Side-chain swaps in a nanobody against a DeoR family regulator

The target was a DeoR family transcriptional regulator from Thermotogaceae, possibly a single domain of it.

Target sequence: MGRQERLKAILTTLRQYGQIGINDICKSFDISVITARRDLDILESQGLVERTRGGAVLKTITGDSPFFKNLDIRKDEKQCIAKKVVEFFKNGQTIAVGGGTTVYYVIKALESSSIHSLNIATNSITTAWAVINLSKTFNLIHSGGVVRHGSFECVGGYASKLFENLYFDCYVLGASGVGLGSGVTVADFEERNLAELIIQKSKTVILTVDSTKINQVAPYKICNIEKVNVLVTDNGIDQEQARKFRSIGINVIIA

Starting nanobody, numbered sequentially along the chain: QWQLVESGGGLVQAGGSLRLSCTASGFTISDFDMGWYRQTAGNEREWVAFIESDGSTDYADSVKGRFTISRDNAKNTVYLQMNSLKPEDTAVYYCAADDGSYDTESWGQGTPVTVSS

Predicted complex (target, then binder):
């Protein structure tokens, strides 16, 4: 077995189990410790693994990224929200989907749903990756643009050009803050600009936030709250606050 | 696991100064946009100051010229220097890490600031 074939087999093992030991490599491929260590050094130099004391673990594209660290925070709440959001989709729709960890779980929830046909447009690398990894196949259009490191959302004029030329049945987005008077707010100016444009192109705006974002105001306003058709959140929302949103015509779904 | 811990609050006379600190543990702030928020009872938690990972800053109109946000990535700490304090600045101050994906995830207990007239 040549080195290149052996390196691929090591990576296959890493993808299955998340880690590999030097002793396992030596045993599996009948090679010396020196050769196994050299193999892992090659993979590390290629950016494919991280070395550990006795082996290696698979290096993800976004290892230390804020996005992937946030996936585990309020995961149960985000998964419940995601299941409710998917209930708004109909086969054959064209939808815009933003970024964020809650929206990531919305895409994952398509796997177990009755939805088999969607046209999905997104500016998010992580959303697009989630779509590609479904066992179902959906039509996917990615905007491109300047990639924000922390969120992996694409912004700027190239991203805007895709959305300027499309209309959407639904837009699914997150937010950093949601308030009756303050509206829908985010922490990034360029993401605000893109979200504002997509709202104008969309029939139904579905805001997906965990309850910690309610009564919070971030720097940049996407829209007035009246532009939101559906608010999907977790059961941490105050009942009086939910009534106030409903009183102005918002369909508040508590997951 | 990962936390943000605010400190430096207290009682101060109008016109005085305080410096708030926010130290992260369990994660590295260098890749995050960082912010300070404040909240009074019965009101929304509102942003006060924001510093991007590249060092760019922005401030709420109510604090411009009086407050300065800064970061020290080596100490994993964000600061809010508050000068010329007013009674209206009385609030609980919270530090947050924002990844731009709408997941502002860590809100410590906050640090109360009281500005007496």
């Amino acid at each position: 077995m040549g080195r290149q074939e052996r390196l691929k087999a090591i990576l296959t093992t890493l993808r299955q189990y998340g880690q590999i030991g030097i002793n396992d490599i030596c045993k599996s491929f009948d090679i010396s410790v020196i050769t196994a260590r050299r193999d892992l050094d090659i993979l590390e130099s290629q950016g494919l693994v991280e070395r550990t004391r006795g082996g290696a673990v698979l290096k993800t594209i976004t290892g230390d990224s804020p996005f992937f660290k946030n996936l585990d925070i309020r995961k149960d709440e985000k998964q419940c929200i995601a299941k409710k959001v998917v209930e708004f989709f109909k086969n054959g729709q064209t939808i815009a989907v933003g970024g964020g960890t809650t929206v990531y779980y919305v895409i994952k929830a398509l796997e177990s749903s009755s939805i088999h046909s969607l046209n999905i447009a997104t500016n998010s690398i992580t959303t697009a990756w989630a779509v590609i990894n479904l066992s179902k196949t959906f039509n996917l259009i990615h905007s491109g643009g300047v990639v924000r490191h922390g969120s992996f959302e694409c912004v700027g004029g190239y991203a805007s050009k895709l959305f300027e030329n499309l209309y959407f049945d639904c837009y699914v987005l997150g937010a950093s803050g949601v308030g009756l008077g303050s509206g829908v707010t985010v922490a990034d100016f360029e993401e605000r600009n893109l979200a504002e444009l997509i709202i104008q192109k969309s029939k139904t705006v579905i805001l997906t936030v965990d309850s910690t974002k309610i009564n919070q105001v971030a720097p940049y306003k996407i829209c007035n709250i009246e532009k939101v058709n559906v608010l999907v959140t977790d059961n941490g929302i105050d009942q009086e606050q939910a009534r106030k949103f409903r009183s102005i015509g918002i369909n508040v779904i508590i997951a | 696991q990962w936390q943000l811990v605010e400190s430096g609050g207290g009682l101060v006379q109008a016109g005085g100064s305080l410096r708030l600190s926010c130290t992260a543990s369990g994660f590295t702030i260098s890749d995050f946009d960082m912010g300070w928020y404040r909240q009074t009872a019965g009101n929304e938690r509102e942003w006060v100051a924001f510093i991007e990972s590249d060092g760019s800053t922005d401030y709420a109109d109510s604090v411009k010229g009086r407050f300065t946000i800064s970061r020290d990535n080596a100490k994993n700490t964000v600061y809010l220097q508050m000068n010329s304090l007013k009674p209206e600045d009385t609030a609980v101050y919270y530090c947050a890490a924002d990844d731009g994906s709408y997941d502002t995830e860590s809100w410590g207990q906050g640090t109360p600031v009281t500005v007496s007239s």

All structures and binding effects described here were predicted by computation, and none was measured.

The first candidate made the swaps D98M/E105Q in CDR3 of the starting nanobody, the initial incumbent. Binder D98 had rested against target A187, while E105 had touched target N70 and I73 and formed a salt bridge with K78, close to the like charge of D210. The modelled interface deteriorated sharply. No reliable pose emerged, so the cost could not be traced to either lost carboxylate.

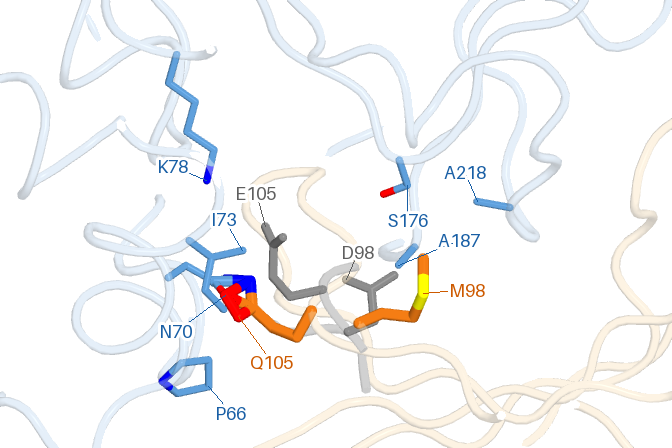
E105Q and D98M near target N70, I73, K78 and A187, with old side chains in gray, new ones in orange and target residues in blue. Each close-up shows one of several predicted models, with close polar atoms joined by dashes; the discussion ignores those that don't recur across predictions.

Next came D31H/E105M. Binder D31, in CDR1, had lain against target H149, and E105 again gave up the charge that paired with target K78. The result was a large deterioration of the modelled interface. Where the histidine and methionine would sit was uncertain, leaving no contacts to explain it.

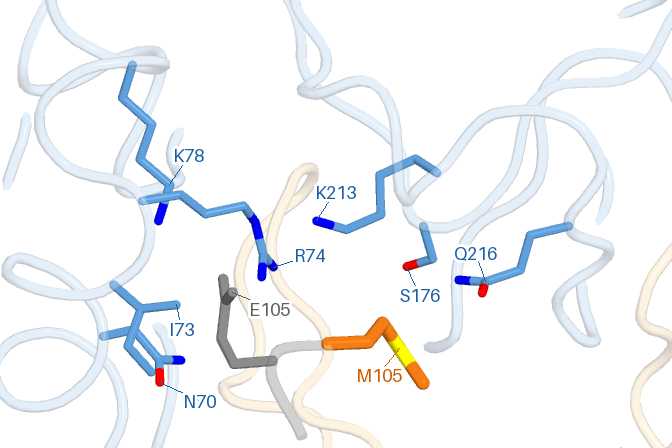
E105M, overlaid on the incumbent's pose, beside target N70, I73, R74 and K78.

I29F/D33V/D58Y altered CDR1 and CDR2. Binder I29 had made no lasting contact, D33 had formed a salt bridge with target R148 while lying near target D188, and D58 had hydrogen-bonded to target Y220. The modelled interface deteriorated plainly. The candidate could not be placed with confidence, so lost polar contacts could not be told apart from the effect of added bulk.

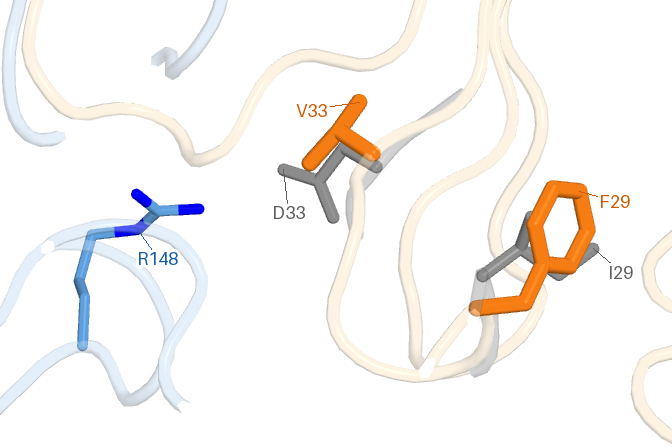
D33V and I29F, overlaid on the incumbent's pose, with target R148.

In D31I/E105W, hydrophobic residues replaced the binder acids that had touched target H149 and the patch around target N70, I73 and K78. Here the modelled interface became far worse, and no dependable pose was found. Tryptophan may have been too bulky for that patch, though the isoleucine could equally have been responsible.

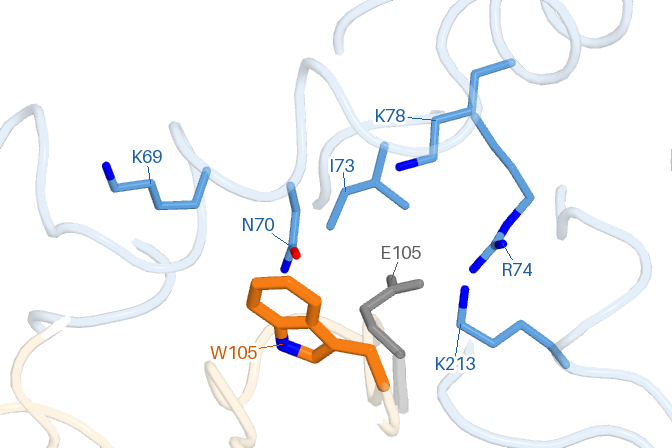
E105W among target K69, N70, I73, R74 and K78.

D33L/D98H/G100S changed the binder's partners for target R148 and A187, along with a CDR3 glycine that had only grazed target R148, S151, E153 and E191. A steep deterioration of the modelled interface followed, with the new contacts unresolved. Glycine permits backbone angles that other residues disfavor, so a strained loop was one possible cause.

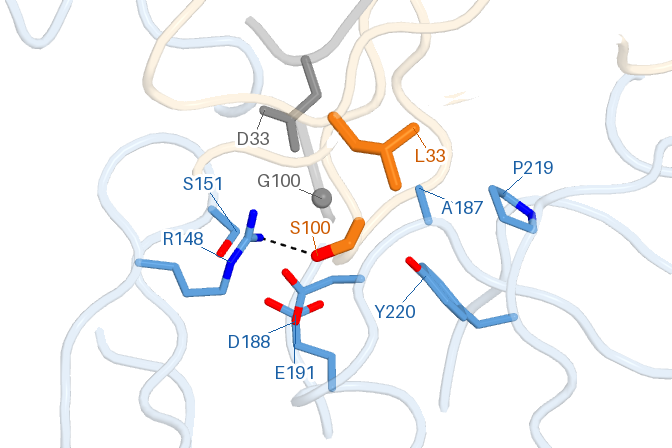
G100S and D33L near target R148, S151, A187, D188 and E191.

The candidate D31T/T104I involved no salt bridge. Binder D31 had leaned on target H149, and T104 had lightly brushed target S176, K213 and Q216. The modelled interface deteriorated greatly. There was no trustworthy pose to inspect, and the modest original contacts did not account for so large a change.

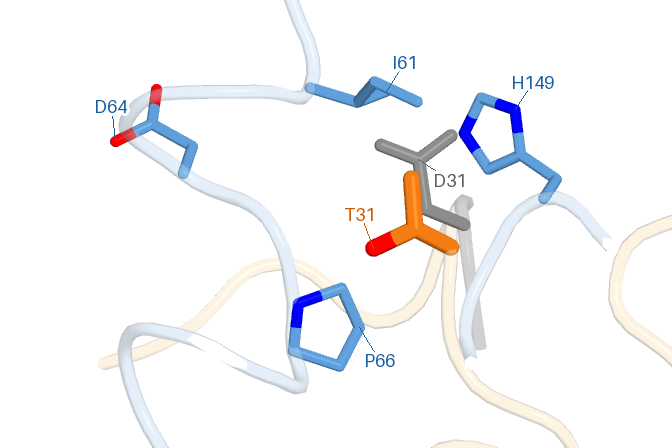
D31T with target I61, D64, P66 and H149.

D33Q/S101H/E105Q put neutral amides in place of the acids paired with target R148 and K78, and enlarged binder S101, which had sat against target S151. Together the swaps left the modelled interface much poorer, without a settled binding position. A histidine ring may have crowded a site that suited serine, but its effect was not isolated.

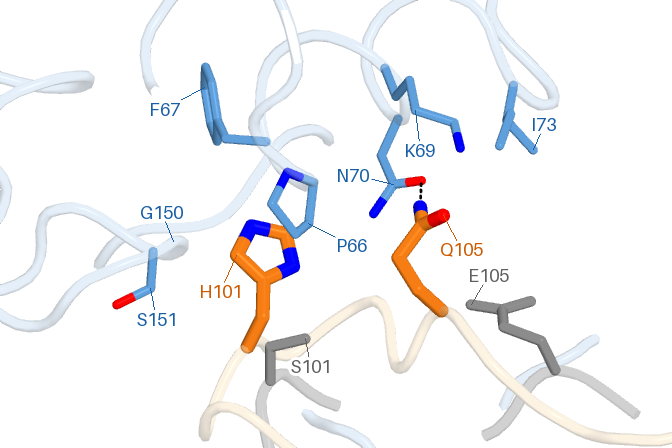
S101H and E105Q near target P66, F67, N70, I73 and S151.

S101L/E105Q set leucine where the serine had met target S151 and again neutralized the partner of target K78. The modelled interface deteriorated markedly, and the new contacts could not be assigned. Crowding at binder position 101 remained plausible, although this candidate shared E105Q with the previous one and so gave no independent evidence for it.

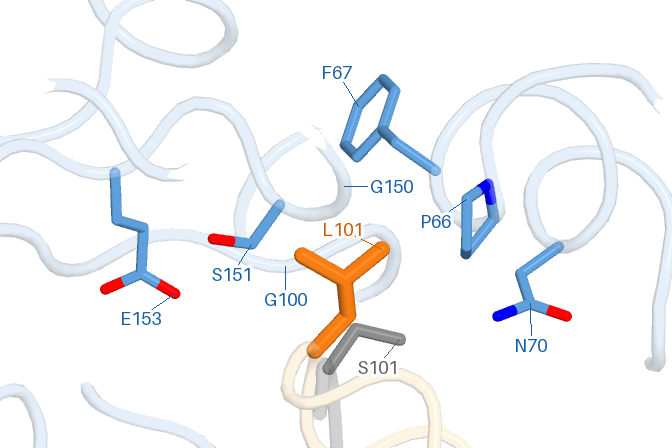
S101L among target P66, F67, N70, S151 and E153.

F27Q/D98N/T104Q introduced amides throughout. Binder F27 had skimmed target K69, D98 had contacted target A187, and T104 had been just within reach of target S176, K213 and Q216. The modelled interface fell far below the incumbent's, with no convincing pose. Asparagine nearly preserves the shape of aspartate, so the charge of D98 may have mattered, or losing the F27 ring may have disturbed CDR1.

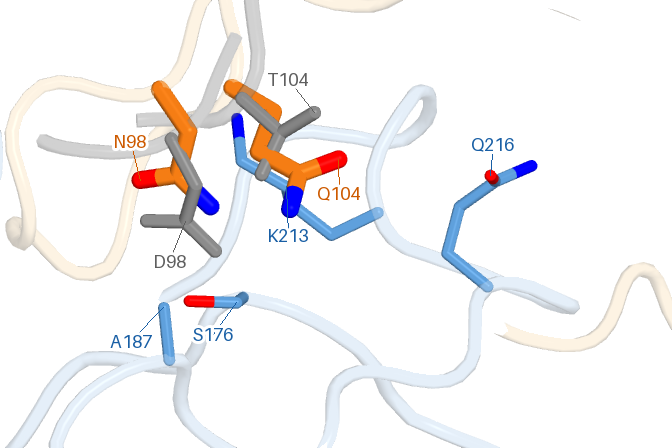
D98N and T104Q beside target S176, A187, K213 and Q216.

D98L/T104D in effect moved a negative charge along CDR3, from the position against target A187 to the one at the fringe of target K213. Deterioration of the modelled interface was severe, and the uncertain pose gave no evidence of a new salt bridge. Both original residues may have helped shape the loop more than their light contacts suggested.

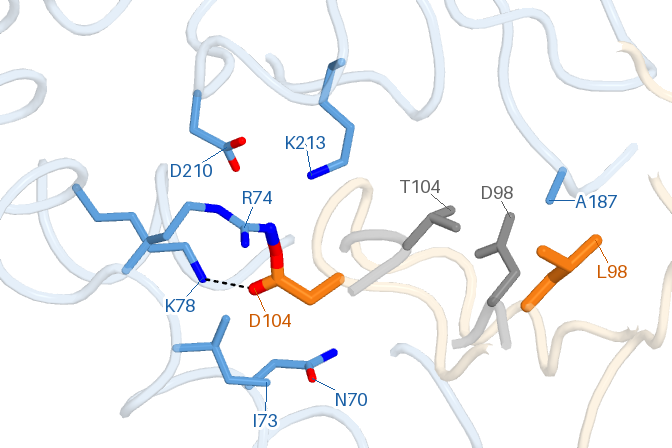
T104D and D98L with target R74, K78, A187, D210 and K213.

The swaps F50Y/D103E/E105L reached a polar network. Binder D103 had hydrogen-bonded to the side chain and backbone of target T101, bonded through its own backbone to target N70 and, like E105, paired with target K78. Binder F50 had rested on target A187. The modelled interface worsened greatly. No firm pose was available, but hydrogen bonds depend on geometry, and the extra methylene of glutamate could have misaligned them.

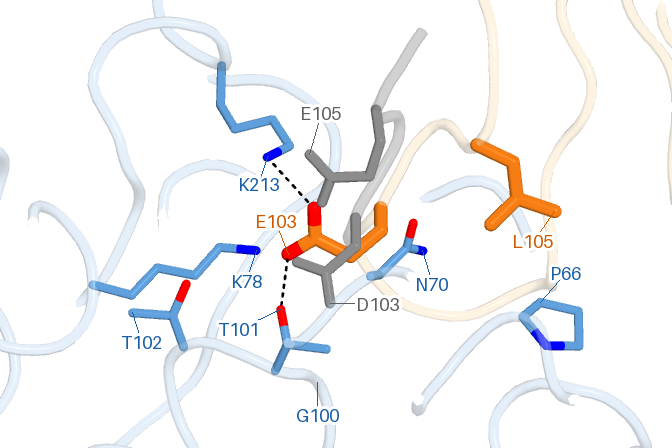
D103E and E105L near target N70, K78, G100 and T101.

S101G/Y102I/E105K removed the side chain beside target S151, reversed the charge facing target K78 and replaced binder Y102. That tyrosine had lain over target G174, A175 and V186, with a backbone hydrogen bond to K213. The modelled interface deteriorated heavily, and the starting design remained the incumbent. The new contacts were undetermined, although branched isoleucine would be a poor mimic of a flat ring, and lysine could have been repelled by target K78.

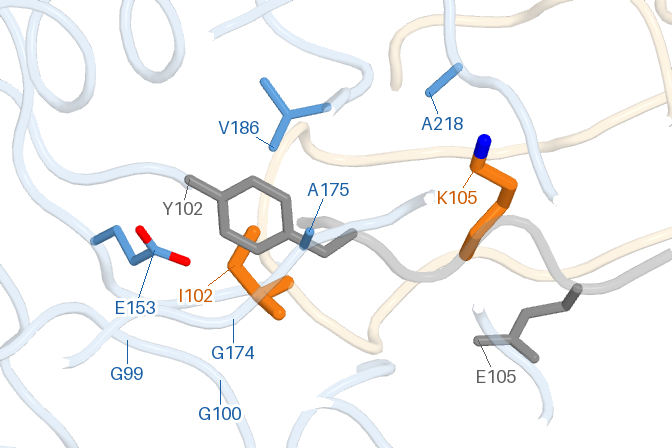
Y102I and E105K with target G99, G174, A175 and V186.

D33Q/D99L replaced aspartates in CDR1 and CDR3. Binder D33 had been close to both the opposite charge of target R148 and the like charge of D188. Binder D99 had touched target P66, hydrogen-bonded to N70 and made a backbone-to-backbone bond with S151. The modelled interface improved greatly, and this candidate became the incumbent.

Binder Q33 now hydrogen-bonded to the backbone of target A187, and L99 packed against target P66. Elsewhere, binder S101 gained backbone hydrogen bonding with target S176 and contact with V186, while binder D103 stopped packing against target N70. Leucine probably suited the nonpolar proline ring, and glutamine may have eased repulsion from target D188 while staying polar. Neither swap could be credited alone, and D33Q had also appeared in a candidate that fared much worse.

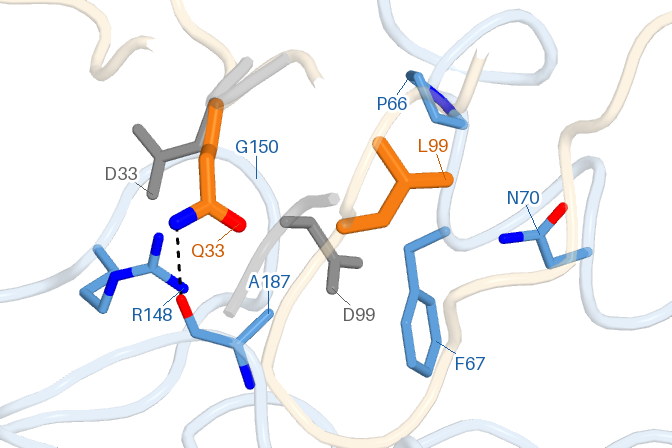
D99L and D33Q near target P66, N70, R148 and A187, with the earlier binder overlaid on the new pose.

F32Y/D58V/E105L was built on that incumbent, keeping Q33 and L99. There, binder F32 had touched target P66 and G150, and D58 had hydrogen-bonded to target Y220. Binder E105 had contacted target N70 and I73 and formed salt bridges with R74 and K78, still close to D210. The modelled interface improved plainly, and all three swaps were carried forward.

Binder Y32 lay against target P66 and H149, whereas V58 only grazed target Y220 and L105 scarcely reached target N70 and I73. Binder W47 regained the packing on target V217 seen at the start, and D103 lost its backbone bond to target N70. The tyrosine's fit, or relief from the charge of target D210, may have outweighed the lost polar bonds, but the contacts did not settle this. The salt bridges of E105 were dispensable in this setting, even though every earlier candidate that changed it had fared badly, including one with the same leucine.

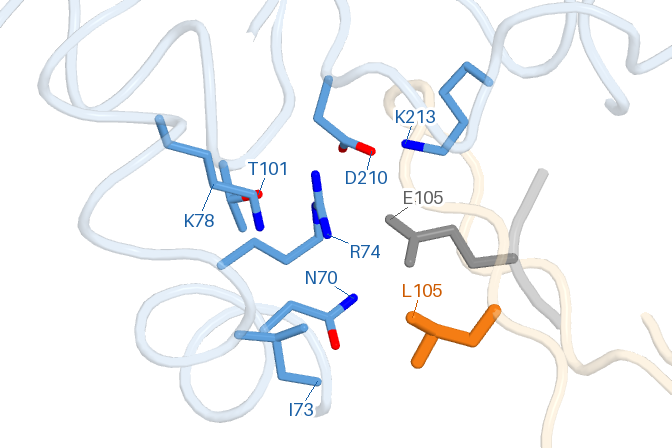
E105L beside target N70, I73, R74, K78 and D210.

The best design overall carried F32Y/D33Q/D58V/D99L/E105L. Its modelled interface was greatly improved over the start, though predicted with only moderate confidence.

Final sequence: QWQLVESGGGLVQAGGSLRLSCTASGFTISDYQMGWYRQTAGNEREWVAFIESDGSTVYADSVKGRFTISRDNAKNTVYLQMNSLKPEDTAVYYCAADLGSYDTLSWGQGTPVTVSS

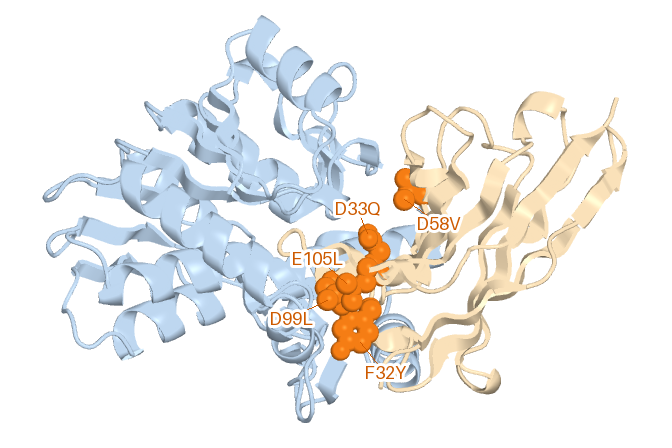
The whole final complex, with the target in pale blue, the binder in pale orange and side chains that differ from the start as orange spheres.

Against this target, the predictions favored nonpolar and aromatic side chains around target P66, supplied by binder W2, Y32 and L99, and a neutral hydrogen-bonding residue at binder position 33, facing target A187. In CDR3, the favored design kept the ring of Y102 against target G99 and G174, the short carboxylate of D103 at target T101, and a backbone bond from L99 to target S151. The unchanged framework also carried much of the interface. Binder E44, R45 and W47 ran along target N215 to P219, partly through backbone pairing, with Y37 and the CDR2 residue F50 adding aromatic contacts.

The predictions disfavored every combination that replaced binder D31, D98, S101 or T104, as well as the single candidates that altered G100, Y102 or D103. Because those swaps never came alone, they argued for caution without proving any one residue essential. The favored pattern left D98 and the stretch from G100 to T104 intact, and accepted uncharged side chains at binder positions 33, 58, 99 and 105, even at the cost of salt bridges.